Biochemist: This site on a bacterial GNAT family N-acetyltransferase mixes acidic and basic side chains with exposed rings and bare backbone. How does a nanobody cover the greasy parts without stranding a charge?

The target is: MGVSFRAATPSDIPALHALVESGYRGDSAKQGWTHEADLLGGQRTDQAALAEMIADPAQTILLAERDGALIGCVLIADKGGGVGYMGLLTVSPSLQAGGVGRALIGAAEAHARDALGAHTMELTVIKQRRELVEWYLRRGYALTGREEPFPLDDPRFGLPKTRDLVFVVLARAI

The starting nanobody is: DVQLQESGGGLVQAGGSLRLSCAASGSLSRMFSVGWWRQAPGKEREFVARIYRDGSINLADSVKGRFTISIDSAENTLALQMNRLKPEDTAVYYCFARGAFIYWGQGTQVTVSS

Predicted complex (target, then binder):
């Protein structure tokens, strides 16, 4: 039984929110998937934020489904200038049997190429999540040398357990 | 952190013009895109206009030819010039800035009377 992909609609928001929050429930057994719970408290996102992402024509949330169950998601946003942005990559903790994360990245890259005309995909990772950075490096991404501020005082991005959080920017030609 | 504050909303007669402004606490030039959305009473929020980092502009079909979006980089402000306003343009207008995350202003009311 393979994984299928489709774009999220507003009716998907409750299940999508539950999926994203399930990634925070402390399942550290997943190989290569560092949870933000080590660095952040609070919700990973909220339903209003997901609604905004779905409503924006420059963005798409792809859902990964298997046997009718939502098992993962990824956000693709248009940065303009032939550059896509990938975020919100989530795989269900109970179904992480390897490969779903790679499949989501592949689907996101294909979407960015086909729907946005992108030649480059960028993403951000909290610098302290070293295993996740290394995981993306193994997937052909490269550190750009750029850093971006983490929104330390905006609870929509979680409740930081330290104030030294920063994003590193990674990129890949697609 | 980016904080956005809209201004320039108000009451205007149909056919009139209004200019909205959005002041930002962080550099708008670092965003993927910046722009405006609006929400009429009882309706879903809808896209109005955006400027991408490379300067390209995207406008909703319902406002093409009537609205103009611009950035003043020196003042770090985003503007929406709205001409030939219609009652259907009545809404709360939200400034947005899209980077890794989306930042929204609190909104400014625009009311177009017939």
């Amino acid at each position: 039984m393979g994984v299928s992909f489709r774009a999220a609609t507003p009716s998907d928001i409750p299940a999508l929110h539950a999926l994203v929050e399930s990634g925070y429930r402390g399942d550290s057994a997943k190989q290569g998937w560092t949870h933000e719970a080590d660095l952040l408290g609070g919700q990973r996102t909220d339903q209003a934020a997901l609604a905004e992402m779905i409503a924006d024509p420059a963005q798409t949330i792809l859902l990964a489904e298997r046997d009718g169950a939502l098992i993962g998601c990824v956000l693709i946003a248009d940065k303009g200038g032939g550059v896509g942005y990938m975020g919100l990559l989530t795989v269900s903790p109970s179904l992480q049997a390897g490969g779903v994360g790679r499949a989501l990245i592949g689907a996101a890259e294909a979407h960015a190429r086909d729907a946005l005309g992108a030649h480059t995909m960028e993403l951000t990772v909290i610098k302290q999540r070293r295993e996740l950075v290394e995981w993306y490096l193994r997937r052909g991404y490269a550190l750009t040398g750029r850093e971006e501020p983490f929104p330390l005082d905006d609870p929509r991005f979680g409740l930081p357990k330290t104030r030294d959080l920063v994003f590193v920017v990674l990129a890949r030609a697609i | 952190d980016v904080q956005l504050q809209e201004s320039g909303g108000g009451l205007v007669q149909a056919g009139g013009s209004l200019r909205l402004s959005c002041a930002a606490s962080g550099s708008l030039s670092r965003m993927f895109s910046v722009g405006w959305w609006r929400q009429a009473p009882g309706k879903e929020r809808e896209f109005v206009a955006r400027i991408y980092r490379d300067g390209s502009i995207n406008l909703a079909d319902s406002v093409k030819g009537r609205f103009t979006i611009s950035i003043d980089s020196a003042e770090n402000t985003l503007a929406l010039q709205m001409n030939r306003l219609k009652p259907e343009d009545t809404a709360v207008y939200y400034c947005f800035a899209r980077g890794a995350f989306i930042y929204w202003g609190q909104g400014t009311q625009v009311t177009v009377s017939s």

Structural biologist: We can compare replacements with the baseline, the best design so far, numbering each chain sequentially rather than by an antibody scheme. All structures and binding outcomes here are computational estimates, and none has been measured.

Biochemist: Does changing the binder's arginine 50 to phenylalanine improve predicted binding?

Structural biologist: No, it is a predicted regression. Arg50, in CDR2, forms a salt bridge with the target's Asp56. A phenyl ring cannot supply that charge, which may explain the loss, although the variant has no reliable pose to inspect. Arg50 stays.

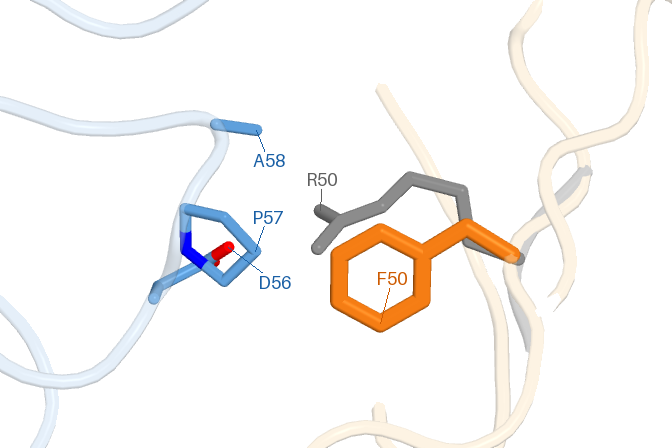
Arginine 50 to phenylalanine, overlaid on the baseline pose near target Asp56, with the old side chain gray, the new one orange and target residues blue. The close-ups each come from a single predicted structure, whose polar contacts are dashed; some don't hold up in repeat predictions, and the text doesn't count them.

Biochemist: Is arginine 98 to lysine likely to gain or lose affinity?

Structural biologist: It is likely to lose affinity. Arg98, in CDR3, hydrogen-bonds to the target's Gln59, whereas the lysine variant cannot be placed with confidence. Lysine keeps the charge, so I infer that arginine's reach or its flat array of hydrogen-bond donors matters.

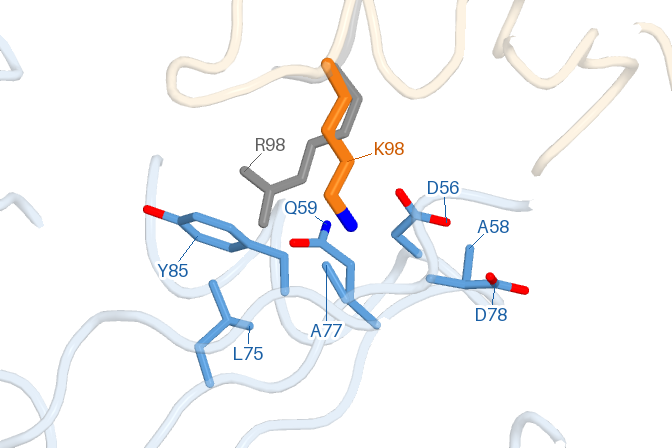
Arginine 98 to lysine, overlaid on the baseline pose near target Asp56, Gln59 and Tyr85.

Biochemist: In the model, does phenylalanine 32 to leucine tighten or loosen the complex?

Structural biologist: It loosens the modelled complex. Phe32, in CDR1, rests against the target's Lys79 and Tyr85. Leucine is hydrophobic too, but lacks a broad face to lay against a lysine chain and a tyrosine ring. That is only a plausible reason, since its pose is uncertain.

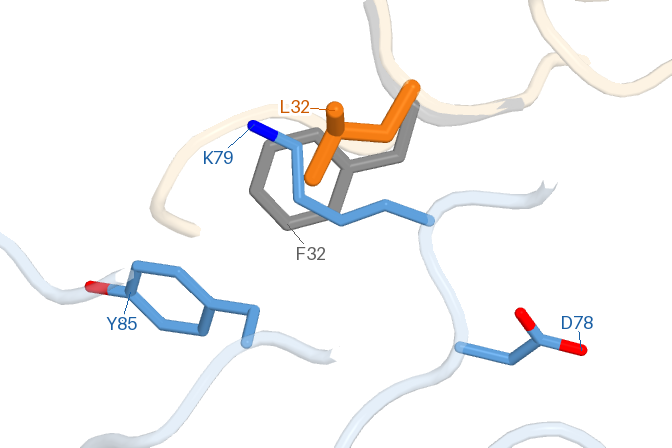
Phenylalanine 32 to leucine, overlaid on the baseline pose beside target Lys79 and Tyr85.

Biochemist: Do arginine 50 to tyrosine and arginine 98 to isoleucine together improve predicted binding?

Structural biologist: No, predicted binding worsens. The pair removes the side chains that engage the target's Asp56 and Gln59, and no dependable pose emerges. I cannot divide the blame, but the result agrees with replacing either arginine alone. The starting design remains the baseline.

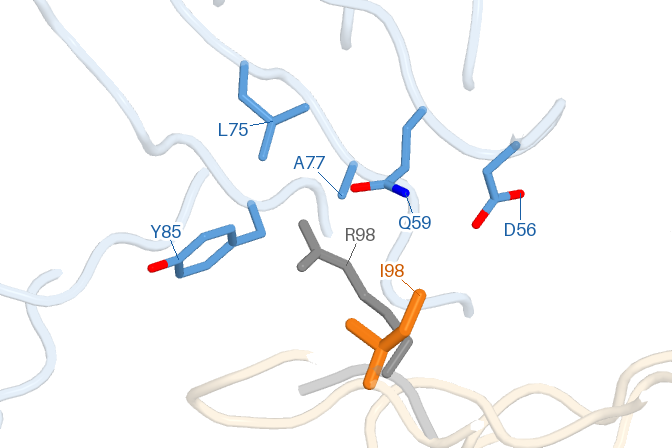
Arginine 98 to isoleucine, overlaid on the baseline pose near target Asp56, Gln59 and Leu75.

Biochemist: Would you expect tyrosine 52 to phenylalanine to gain or lose affinity?

Structural biologist: I would expect a gain. The binder's Tyr52, in CDR2, lies against the target's Asp78 and Gly80. Phe52 keeps those contacts and adds Ala58 and Lys79, while the framework's Trp37 now meets the target's Glu52. The hydroxyl makes no evident hydrogen bond to the target, so removing it may let the ring settle without burying an unpaired polar group. Phe52 joins the baseline.

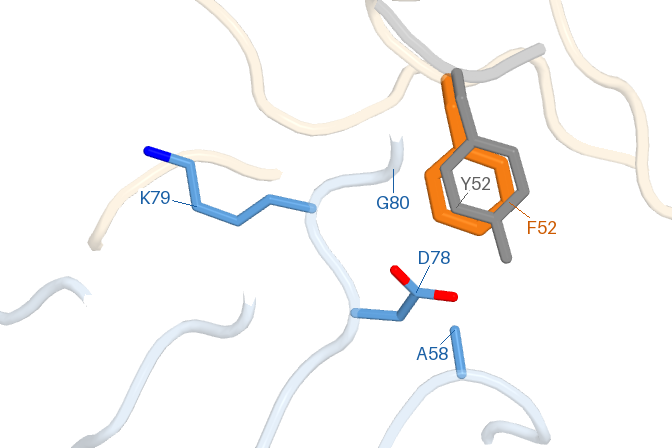
Tyrosine 52 to phenylalanine beside target Ala58, Asp78, Lys79 and Gly80.

Biochemist: On this baseline, does phenylalanine 32 to leucine tighten or loosen the modelled complex?

Structural biologist: It loosens it greatly in the model. The ring that covers the target's Lys79 and Tyr85 is gone, and again the binder's placement is unresolved. Having Phe52 evidently does not compensate, so Phe32 stays.

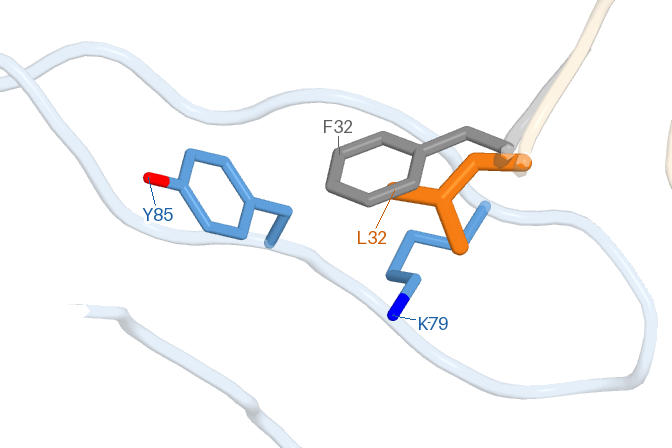
Phenylalanine 32 to leucine, overlaid on the current baseline pose near target Lys79 and Tyr85.

Biochemist: Is phenylalanine 32 to tryptophan a predicted improvement?

Structural biologist: Yes, a large predicted improvement. Trp32 has the same target partners, Lys79 and Tyr85, and its wider ring probably covers them more fully. That fits the order here: leucine, then phenylalanine, then tryptophan. Elsewhere, the binder's Arg30 now lies against the target's Glu148 and Pro149 and forms a salt bridge with Glu148, while the binder's Asp54 stops packing against the target's Gly81. Trp32 is carried forward.

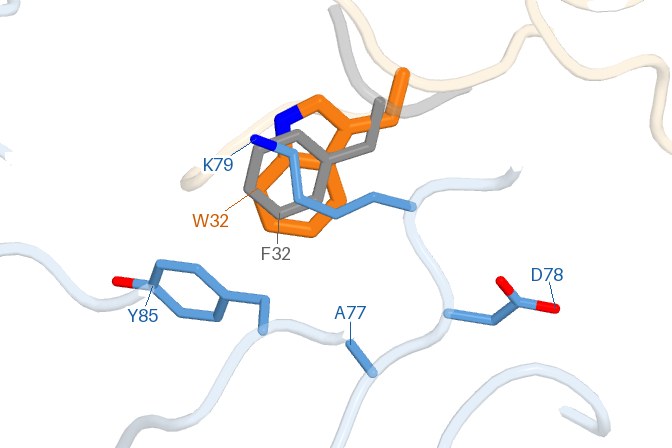
Phenylalanine 32 to tryptophan beside target Lys79 and Tyr85.

Biochemist: Are phenylalanine 52 to glutamine and phenylalanine 101 to valine, combined, likely to gain or lose affinity?

Structural biologist: They are likely to lose a great deal. Gln52 only grazes the target's Asp78, Lys79 and Gly80, where the ring sat firmly. In CDR3, Val101 still contacts Phe101's target partners, Pro151, Phe157 and Phe167, but with a smaller side chain. The binder shifts, and its Arg30 loses its contacts. Either replacement could be responsible, and neither is kept.

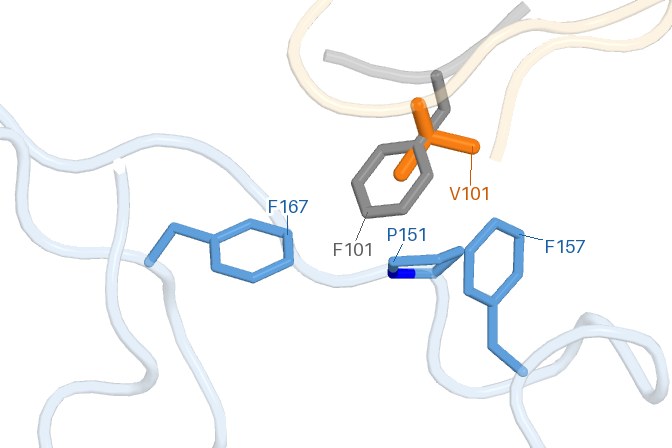
Phenylalanine 101 to valine among target Pro151, Phe157 and Phe167.

Biochemist: Does phenylalanine 52 to leucine tighten or loosen the computed complex?

Structural biologist: The computed complex is much looser, with no trustworthy pose. This step isolates position 52 and suggests that hydrophobicity alone is insufficient. The target's Gly80 has no side chain, so the stretch from Asp78 to Gly80 probably suits a flat ring better than a branched chain.

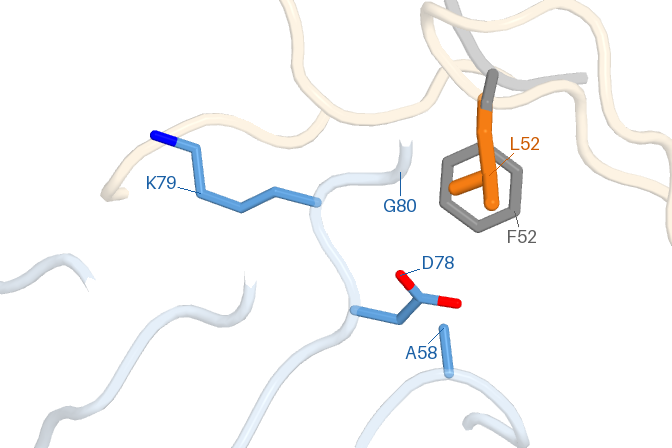
Phenylalanine 52 to leucine near target Ala58, Asp78, Lys79 and Gly80.

Biochemist: Does arginine 30 to valine, with phenylalanine 52 to valine, improve predicted binding?

Structural biologist: No, it is a large predicted regression. Valine cannot reproduce Arg30's salt bridge from CDR1 to the target's Glu148, and at 52 it offers even less surface than leucine to the target's Asp78 through Gly80. Losing the ring could suffice, but the pose is unreliable and the two effects are inseparable.

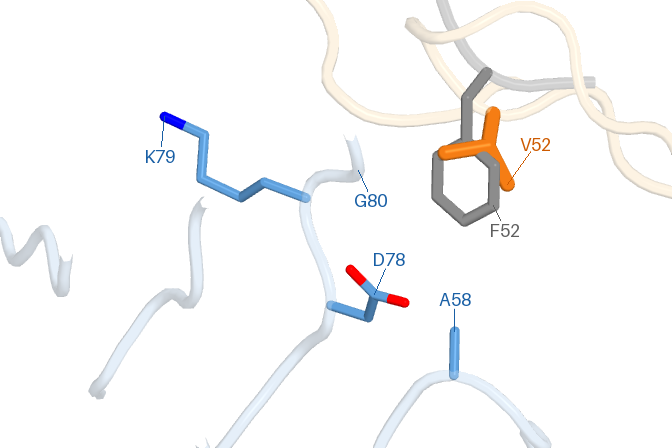
Phenylalanine 52 to valine near target Ala58, Asp78, Lys79 and Gly80.

Biochemist: Should phenylalanine 52 to leucine, with phenylalanine 101 to glycine, gain or lose affinity?

Structural biologist: A heavy loss is expected. Leu52 just brushes the target's Asp78 and Gly80, and Gly101 keeps only a faint touch on the target's Phe157. The binder moves, bringing its Asp54 against Gly80 and its Ala100 against Glu148, while its Arg30 disengages. Since Leu52 alone is already very costly, I cannot say how much the glycine adds.

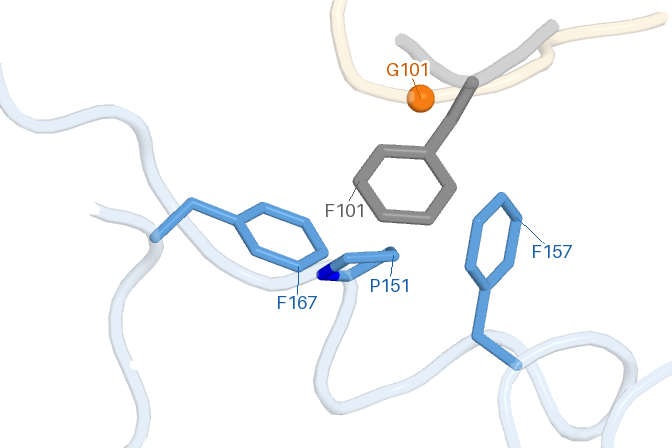
Phenylalanine 101 to glycine near target Pro151, Phe157 and Phe167.

Biochemist: In the model, does isoleucine 102 to tryptophan tighten or loosen the complex?

Structural biologist: Neither; the modelled complex holds about as well as before. Ile102, in CDR3, only skims the target's Arg156 and Phe157, and Trp102 similarly skims Asp56, Gln59 and Arg156. The binder's Asp54 regains packing on Gly81, and its Arg30 loses packing on Glu148. The extra bulk apparently finds nothing to fill, so Ile102 stays.

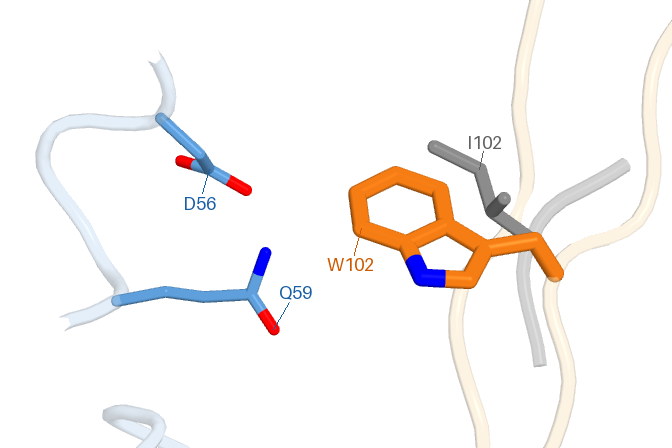
Isoleucine 102 to tryptophan near target Asp56 and Gln59.

Biochemist: Does arginine 30 to isoleucine improve predicted binding?

Structural biologist: No; predicted binding is neither better nor worse. Arg30 has its salt bridge to the target's Glu148 and also lies against Pro149, whereas Ile30 makes no consistent contact. The lost contacts do not explain this tie, though an exposed salt bridge can be worth little when water competes for both charges. The baseline is unchanged.

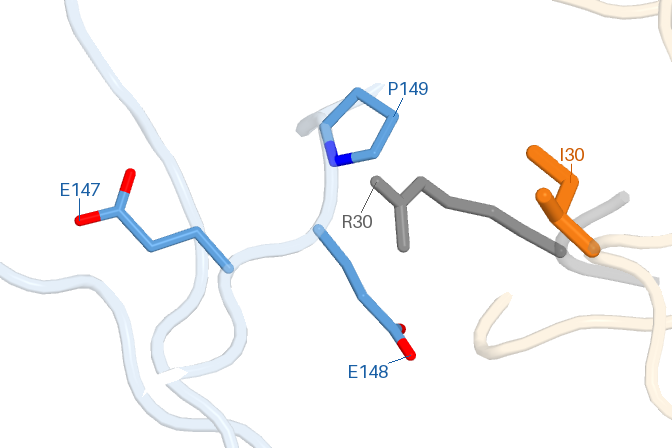
Arginine 30 to isoleucine near target Glu147, Glu148 and Pro149.

Biochemist: Are arginine 50 to asparagine and aspartate 54 to valine together likely to gain or lose affinity?

Structural biologist: They are likely to lose substantially. Asparagine is too short and neutral to replace Arg50's salt bridge with the target's Asp56. Asp54, also in CDR2, hydrogen-bonds to the backbone of the target's Gly81, which valine's side chain cannot do. No pose is convincing, and this step cannot tell us what Asp54 contributes by itself.

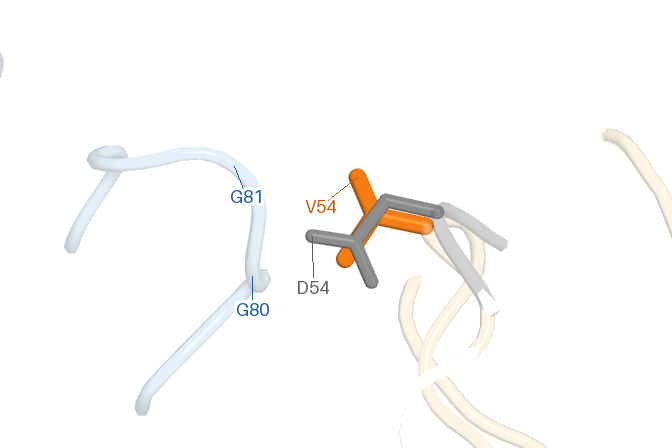
Aspartate 54 to valine near target Gly80 and Gly81.

Biochemist: Do arginine 30 to histidine and alanine 100 to isoleucine tighten or loosen the modelled complex?

Structural biologist: Together they tighten it in the model. His30 trades the salt bridge for a hydrogen bond to the target's Glu148 and still packs against Glu148 and Pro149. In CDR3, Ala100 hardly reaches the target's Tyr85, but Ile100 nestles against Thr124, Glu148 and Phe167. Filling that space is an appealing explanation, yet no variant isolates it. Both replacements enter the baseline.

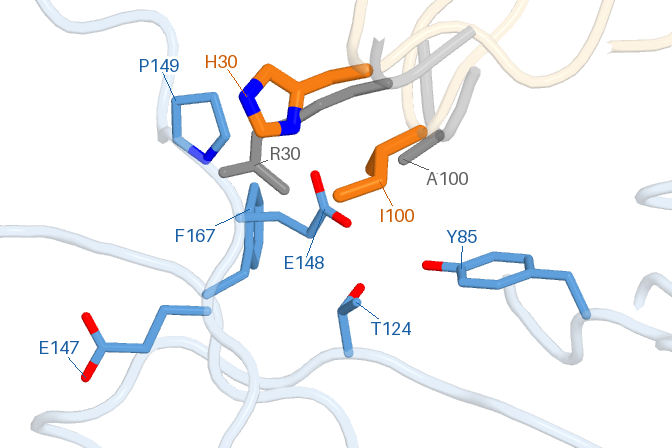
Arginine 30 to histidine and alanine 100 to isoleucine among target Thr124, Glu148, Pro149 and Phe167.

Biochemist: Which design comes out best overall?

Structural biologist: The one with His30, Trp32, Phe52 and Ile100. Its interface is confidently modelled, and its predicted binding is far better than the starting design's.

Its sequence is: DVQLQESGGGLVQAGGSLRLSCAASGSLSHMWSVGWWRQAPGKEREFVARIFRDGSINLADSVKGRFTISIDSAENTLALQMNRLKPEDTAVYYCFARGIFIYWGQGTQVTVSS

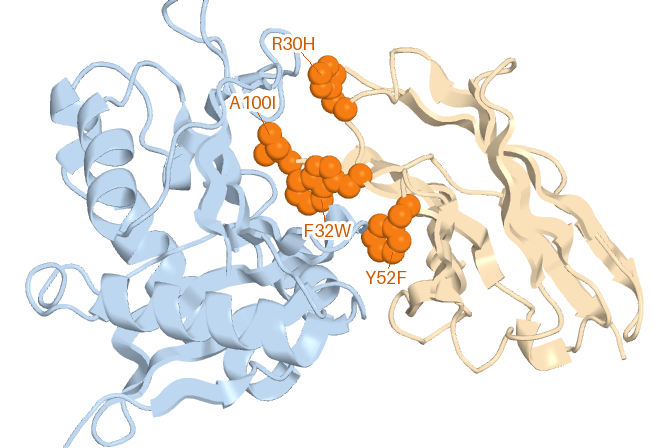
The final complex, with the target pale blue, the binder pale orange and the side chains that differ from the start shown as orange spheres.

Biochemist: So what does this target want from a binder?

Structural biologist: The predictions favor flat aromatic faces on either side of the target's Lys79: tryptophan at binder position 32, which also meets Tyr85, and phenylalanine at 52, along Asp78 to Gly80. They also favor arginine at 50, for the target's Asp56, and at 98, for its Gln59.

Phe101 and Ile100 supply hydrophobic contact around the target's Phe167, His30 meets its Glu148, and Asp54 bonds to its Gly81 backbone, though their individual contributions are unresolved. The framework's Trp37, Arg45 and Phe47 contact the target between Glu52 and Pro57, but go untested. Positions 30 and 102 each tolerate a quite different side chain.

The predictions argue against trading the ring at 32 or 52 for a smaller aliphatic group, restoring the hydroxyl at 52, removing the charge at 50, or treating lysine as equivalent to arginine at 98.